Scientist: The target is a general stress protein from Hyphomicrobiales with an FMN-binding split barrel domain.

Target sequence: MQKEKPVSNDDRDRLYEIIDDVSIAMLTTLEKDGSLHTRPMANQKADKHGAIWFFTEKNGTVAKNVENNAKLSLGYAGSGAYAVVAGKGRMVEDKAMIERLWSEAVLAWFPEGKDDPNLALLRVDPDLGEYWSFPSAPVSRVVGYVKAKLTGEKADDMGVNKSMSL

Starting minibinder, 87 residues: SEAVKELIRELRNETEMAFYLGIKKIEDKELRQQLIALGKRLYKIQKAMEDSGKATAEEARKLHNEQMKEFREFMAEAERKEAEMRQ

Co-folded model of the target and the binder:
Amino acid sequence: MQKEKPVSNDDRDRLYEIIDDVSIAMLTTLEKDGSLHTRPMANQKADKHGAIWFFTEKNGTVAKNVENNAKLSLGYAGSGAYAVVAGKGRMVEDKAMIERLWSEAVLAWFPEGKDDPNLALLRVDPDLGEYWSFPSAPVSRVVGYVKAKLTGEKADDMGVNKSMSL
Amino acid sequence: SEAVKELIRELRNETEMAFYLGIKKIEDKELRQQLIALGKRLYKIQKAMEDSGKATAEEARKLHNEQMKEFREFMAEAERKEAEMRQ
């Protein structure tokens, strides 16, 4: 790719700030026939290692797609900022992790609670990230593109559009 | 019908998103619990319609509109109550 410098901690921090400030993430997975499936997901804060977690149905479309092909994409649209993440997902059935991530708001999707037999977790390990950040008025909008590999996890902040390996 | 089942699922997902955002917005614990209870009751009704396999698209949209109206009315009243709590 065209990245000349490693991803900086500032770029990574800004990406995760955008991600963590958005309540709904748009998840795209690959169906067996190669078509794309996109749906909204209740966003959880990324963990301290940068993994992104979602509650999902154990045998739903997301689970089936991820188990067949782990590649996925996440889109985040916030107020004045956008982020996309490409990565790999895997299904996780871990009651301790469910307990740690659980909030009352998850009852909106899983009204039967933490013990819902259909409840599982999707873990996403990001490979690449990109964000756009637009200043509030009266500041002129600045857009740039920077792609970076997460291995090494450093890059310069090169303006309001940044991409990075995660 | 499979087309109607998919419609019901899409409508339920819209409701789920609205309740998720509403629960996160409400600061008062008692009001949050009331919203959660409302969500559980509406889910049971919508799930029963889905499981019956007999609903038409018109019936599904009508139920959804009624449920979203109830949600919006709850949120408007909750906002008013929270404003009073802040004085």

Where is the site?

Colleague: It spans a target helix from Glu104 to Trp109, strand residues including Ile24, Pro40 and Ala42, and loop residues including Ser23, Pro111 and Glu112. The binder meets it with its first two helices. All structures and changes in binding here are predictions, not measurements.

Scientist: Taking the starting design as our baseline, what happens with E16K, Y20F, I23V and K24E?

Colleague: That mutant comes out far behind in the prediction, with no reliable placement on the target. In the baseline, the binder's Tyr20 lies against the target's Ser23, Ile24, Ala42, Ala105 and Trp109 and hydrogen-bonds to the backbone of target Asn43. Phenylalanine lacks the hydroxyl, but the mutations' effects can't be separated.

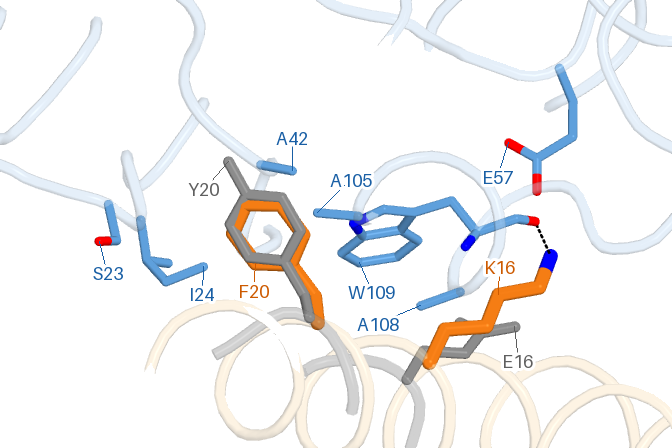
Y20F and E16K near target Ile24, Ala42 and Trp109, with old side chains gray, new ones orange and target residues blue. Throughout, dashed lines are the polar contacts of just the one model drawn; the discussion ignores those that don't recur across predictions.

Scientist: What about N13D, Q33H, I36V and K40I?

Colleague: By the score it is far inferior, and its position is uncertain. On the baseline's second helix, Gln33 hydrogen-bonds to target Glu104, Ile36 rests on Glu104 and Leu107, and Lys40 on Pro111. Altering them together may undermine that helix's fit.

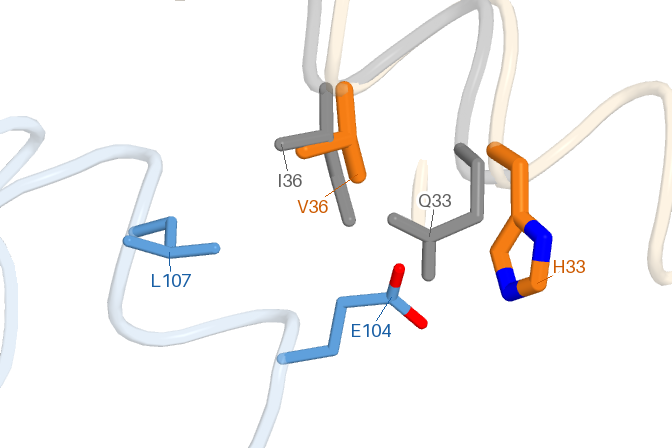
I36V and Q33H beside target Glu104 and Leu107.

Scientist: And N13E, E16M, L21T and I36M?

Colleague: Far behind in the prediction, without a dependable bound structure. The binder's Asn13 and Leu21 only graze the target, but its Glu16 leans on target Ala108 and Trp109 and hydrogen-bonds to the latter. Methionine is poor at such bonding, though that needn't be the cause.

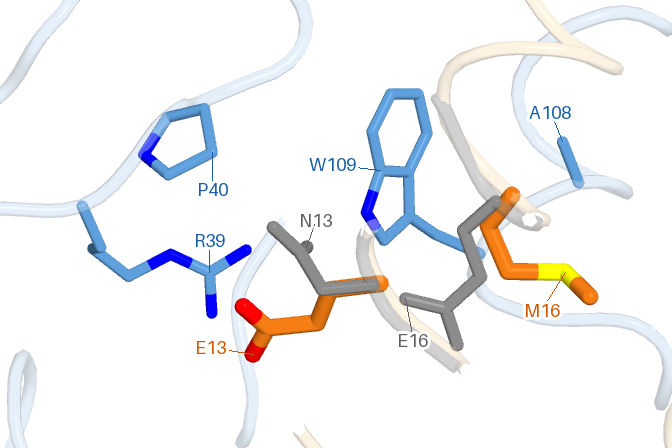
N13E and E16M, laid onto the baseline's pose, near target Arg39, Pro40, Ala108 and Trp109.

Scientist: How does E16Y with I23H, R32S and Q33N fare?

Colleague: It is greatly inferior by the score and has no trustworthy pose. The binder's Ile23, Arg32 and Gln33 normally surround target Glu104, providing packing, a salt bridge and a hydrogen bond. Serine cannot form a salt bridge and asparagine has less reach, so that cluster may be disrupted.

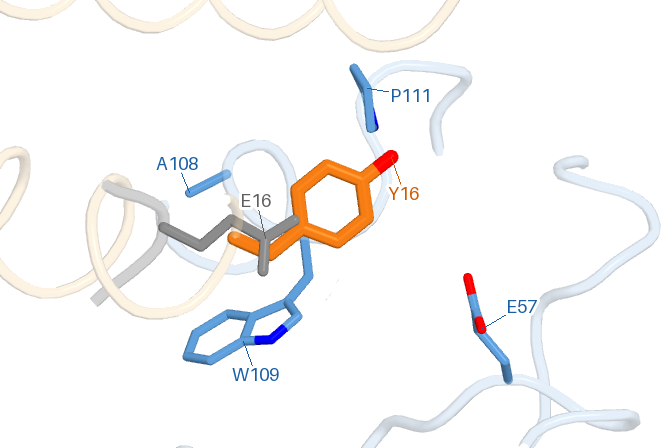
E16Y near target Ala108, Trp109 and Pro111.

Scientist: Suppose we take M17F, Y20E, K24E and I36M.

Colleague: The prediction puts that far behind, with no clear docking. The binder's Met17 nestles against target Ile24, Pro40 and Trp109, next to its own Tyr20. A rigid ring replacing methionine and a charge replacing tyrosine could each suit this largely nonpolar patch poorly.

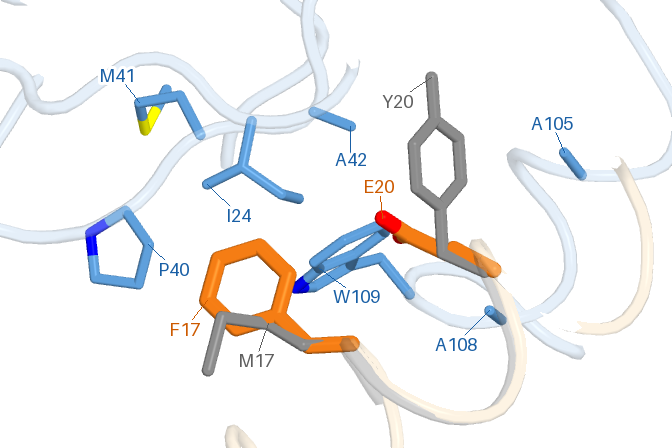
Y20E and M17F, laid onto the baseline's pose, near target Ile24, Pro40, Ala42 and Trp109.

Scientist: What of N13Y, E16S, Y20R and L21Q, all on the first helix?

Colleague: Far inferior by the score, and the complex is unresolved. Arginine swaps the broad aromatic face of the binder's Tyr20 for a flexible, charged side chain. That is a plausible liability, but this mutant doesn't isolate it.

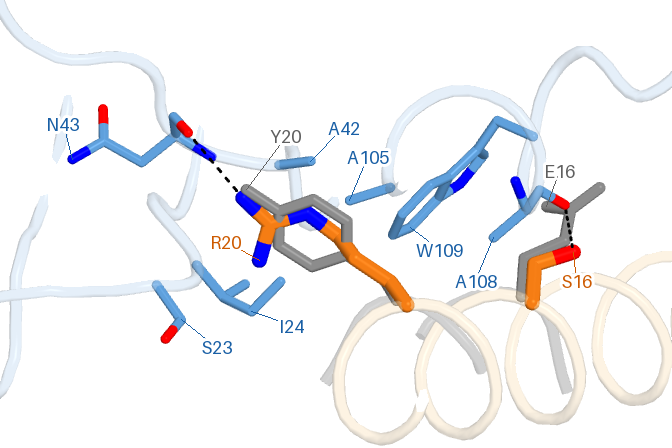
Y20R and E16S near target Ile24, Ala42, Ala108 and Trp109.

Scientist: And Y20R alongside E16H, L21A and Q33L?

Colleague: It also comes out far behind, lacking a credible pose. Besides losing the tyrosine, it replaces the binder's Gln33 with leucine, whose side chain cannot hydrogen-bond to target Glu104.

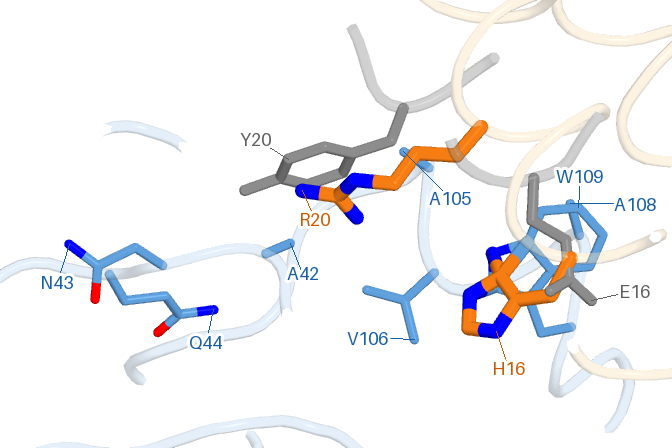
Y20R and E16H near target Ala42, Asn43, Ala108 and Trp109.

Scientist: What does K24E do alone?

Colleague: It falls far behind in the prediction, with no settled binding mode. The binder's Lys24 merely rests on target Ala105, which doesn't explain so large an effect. Perhaps a negative charge is unwelcome near target Glu104. This mutation could by itself account for the earlier mutants that contain it.

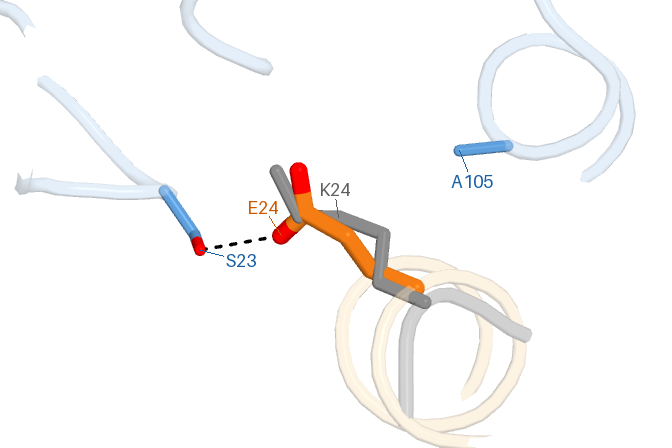
K24E beside target Ser23 and Ala105.

Scientist: How about E16R, Y20F, I36Y and K40V?

Colleague: That is inferior by a wide margin on the score, and can't be placed reliably. Tyrosine at binder position 36 may crowd target Glu104 and Leu107, while valine at 40 may fall short of Pro111. Neither idea is tested separately.

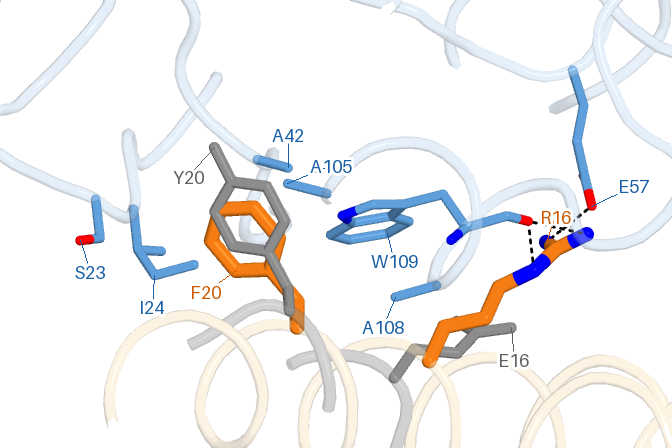
Y20F and E16R near target Ile24, Ala42, Glu57 and Trp109.

Scientist: And N13Q, E16R, I36V and Y43T?

Colleague: It comes out behind in the prediction. The binder's Gln13 now packs against target Trp109, and Arg16 trades the hydrogen bond with Trp109 for a salt bridge to target Glu57. But its Val36 touches only Leu107, Thr43 gives up Pro111, Gln33 loses its bond to Glu104, and Tyr20 leaves Ser23. The losses apparently outweigh the gains.

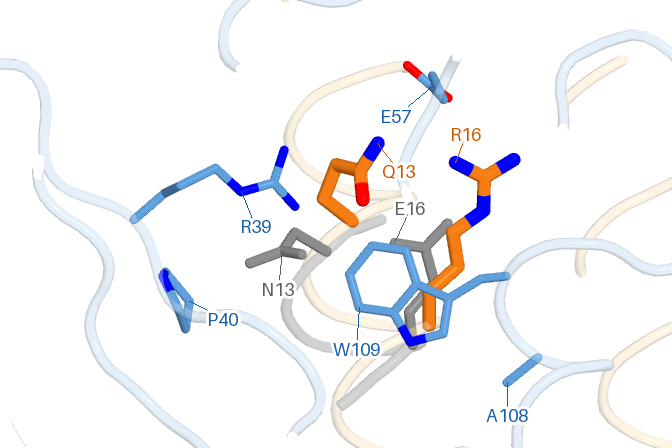
E16R and N13Q near target Pro40, Glu57 and Trp109.

Scientist: What happens with L21S?

Colleague: The mutant is inferior by the score. The binder's Leu21 brushes target Ser23 and Ile24, whereas serine makes no lasting contact. Even light nonpolar cover at this edge seems useful.

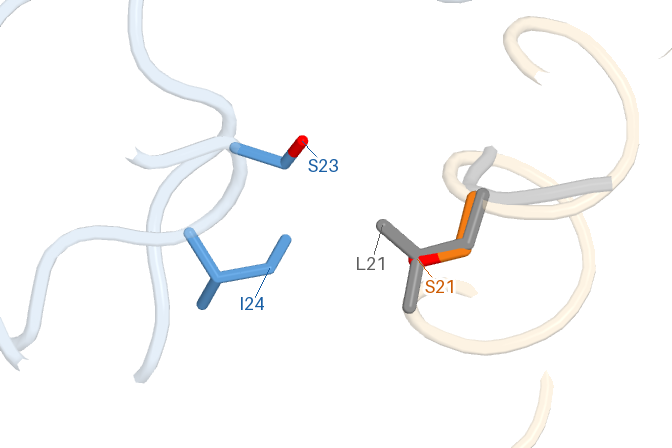
L21S beside target Ser23 and Ile24.

Scientist: And E16A?

Colleague: It comes out ahead in the prediction and becomes the baseline. The binder's Ala16 still sits against target Trp109, although the hydrogen bond and the contact with Ala108 are gone. Partly burying glutamate may cost more than that bond repays, and alanine also favors a helix.

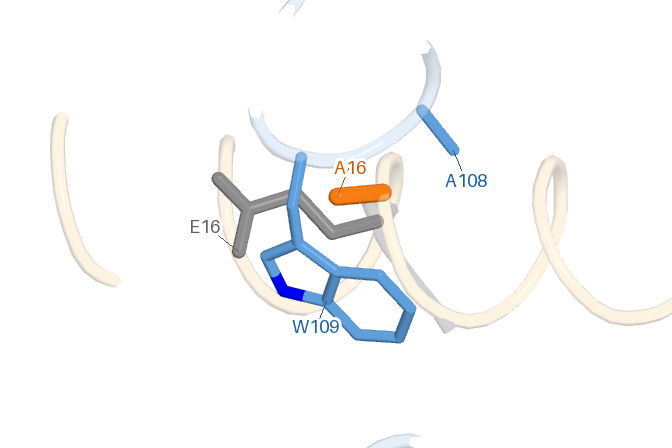
E16A beside target Ala108 and Trp109.

Scientist: With Ala16 in place, what does I23M do?

Colleague: By the score, it is inferior. Methionine touches target Glu104 and Ala105 just as isoleucine does, but the binder's Arg32 loses its salt bridge to Glu104. The longer side chain may disturb that neighboring pair.

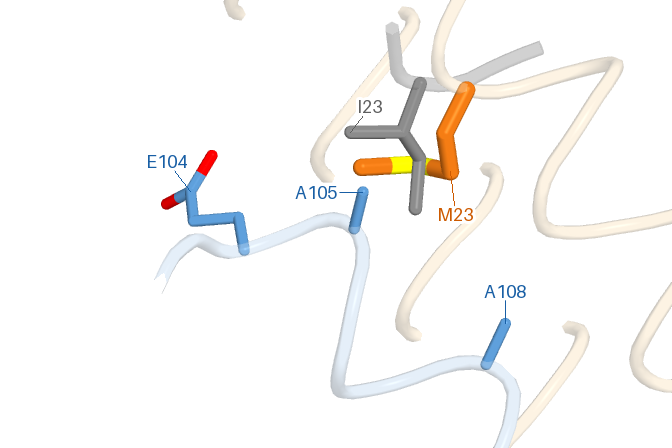
I23M near target Glu104, Ala105 and Ala108.

Scientist: What about A16L?

Colleague: It lands far behind in the prediction, with no convincing pose. Leucine is nonpolar like alanine, so I infer that its branched bulk fits badly against target Trp109. Glutamate and arginine can dock from that position, perhaps because they bend away more easily.

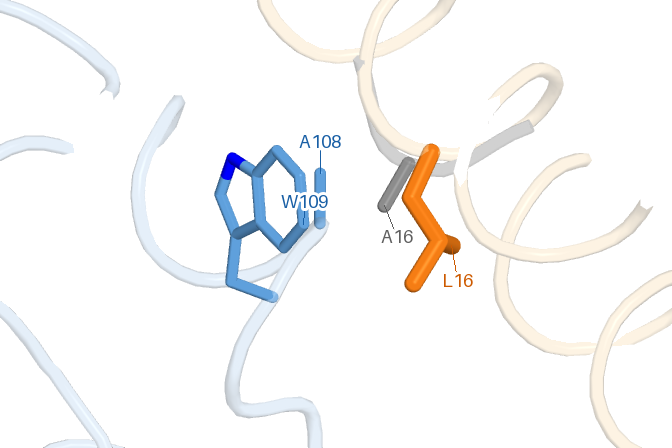
A16L beside target Ala108 and Trp109.

Scientist: How does I36K fare?

Colleague: Far inferior by the score. The binder's Lys36 forms a salt bridge with target Glu104, but abandons Leu107, and the binder's Gln33 loses its hydrogen bond. With Arg32 already pairing with Glu104, another positive charge probably adds too little to replace the nonpolar packing.

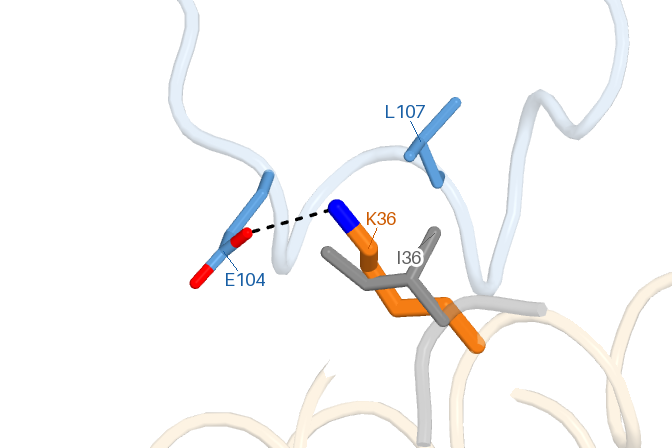
I36K beside target Glu104 and Leu107.

Scientist: And L21M?

Colleague: It comes out about level in the prediction, so leucine stays. In this baseline the binder's Leu21 lies against target Ile24, and methionine reaches Ser23 as well. Either nonpolar side chain seems to cover the edge adequately.

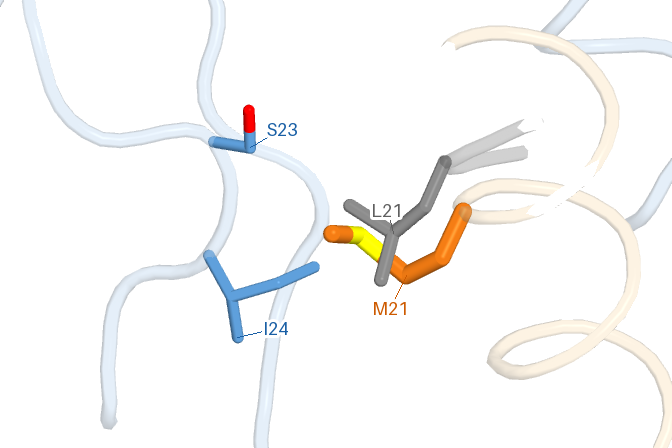
L21M beside target Ser23 and Ile24.

Scientist: What do N13F, K24L, Y43W and D51E do together?

Colleague: That mutant is superior by the score, and all four mutations enter the baseline. The binder's Phe13 packs against target Pro40 and Trp109, where asparagine only skimmed Trp109. Its Trp43 extends from target Pro111 to Glu112, and its Lys47 gains a salt bridge to Glu112, though Tyr20 loses touch with Ser23. Binder position 24 still just grazes the target, and 51 stays out of steady contact. The larger aromatic surfaces are a plausible explanation, but no mutation can be credited individually.

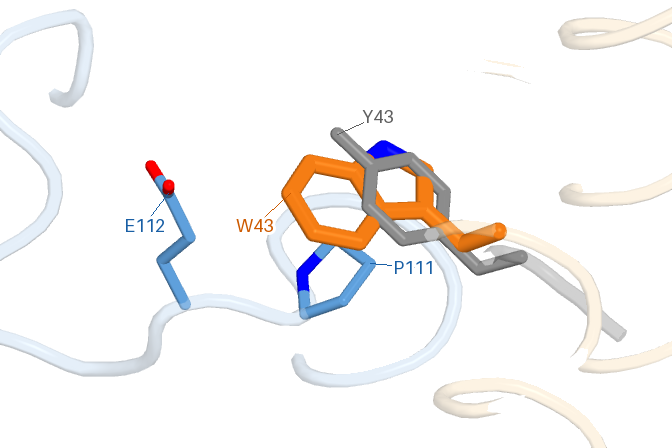
Y43W beside target Pro111 and Glu112.

Scientist: And R32H on that baseline?

Colleague: It comes out far behind in the prediction. The salt bridge to target Glu104 shrinks to a glancing contact, and the binder's Ile36 slips off Leu107. Histidine is shorter and mostly uncharged, so it probably cannot hold this part of the helix in place.

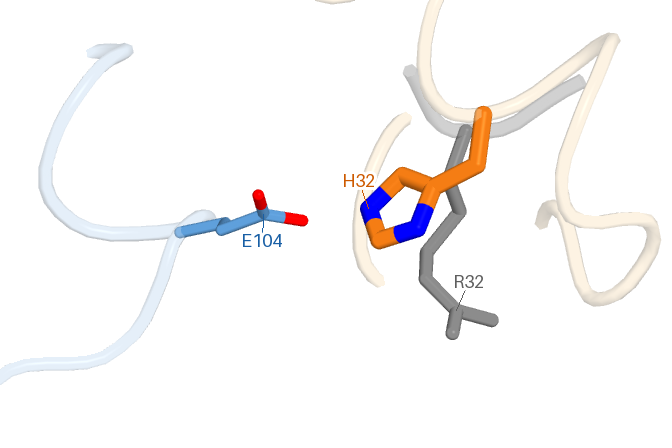
R32H beside target Glu104.

Scientist: Which design is best overall?

Colleague: The one carrying E16A with N13F, K24L, Y43W and D51E. It is far superior to the start by the score, and its interface is predicted with confidence.

Final sequence: SEAVKELIRELRFETAMAFYLGILKIEDKELRQQLIALGKRLWKIQKAMEESGKATAEEARKLHNEQMKEFREFMAEAERKEAEMRQ

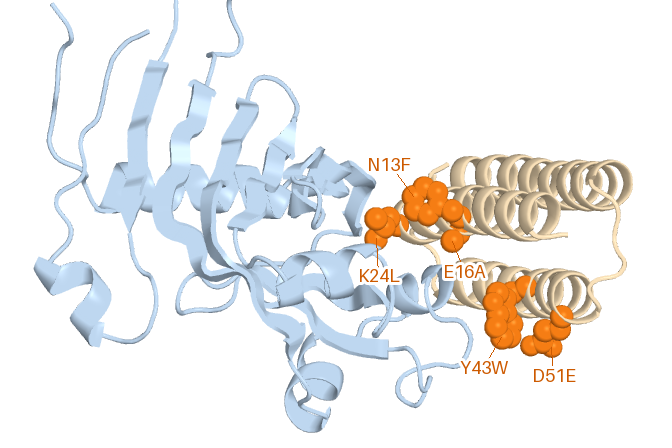
The whole final complex, with the target pale blue, the binder pale orange and side chains that differ from the start as orange spheres.

Scientist: So what does this target want from a binder?

Colleague: On the first helix, the predictions favor nonpolar cover around target Trp109, Pro40 and Ile24. The binder supplies Phe13, a small Ala16, Met17 and Tyr20, with leucine or methionine at 21 and isoleucine at 23 against target Ala105. The case for Phe13, Met17 and Tyr20 rests on contacts and combined mutants.

On the second helix, they favor Arg32 and Gln33 as polar partners for target Glu104, and Ile36 against Leu107, which the binder's Lys40 also touches. A large aromatic at 43 covers target Pro111, and the binder's Lys47 pairs with Glu112, though neither is tested alone.

They disfavor glutamate or leucine at binder position 16, serine at 21, methionine at 23, glutamate at 24, histidine at 32 and lysine at 36. A new salt bridge is not expected to help when it displaces existing packing and hydrogen bonding.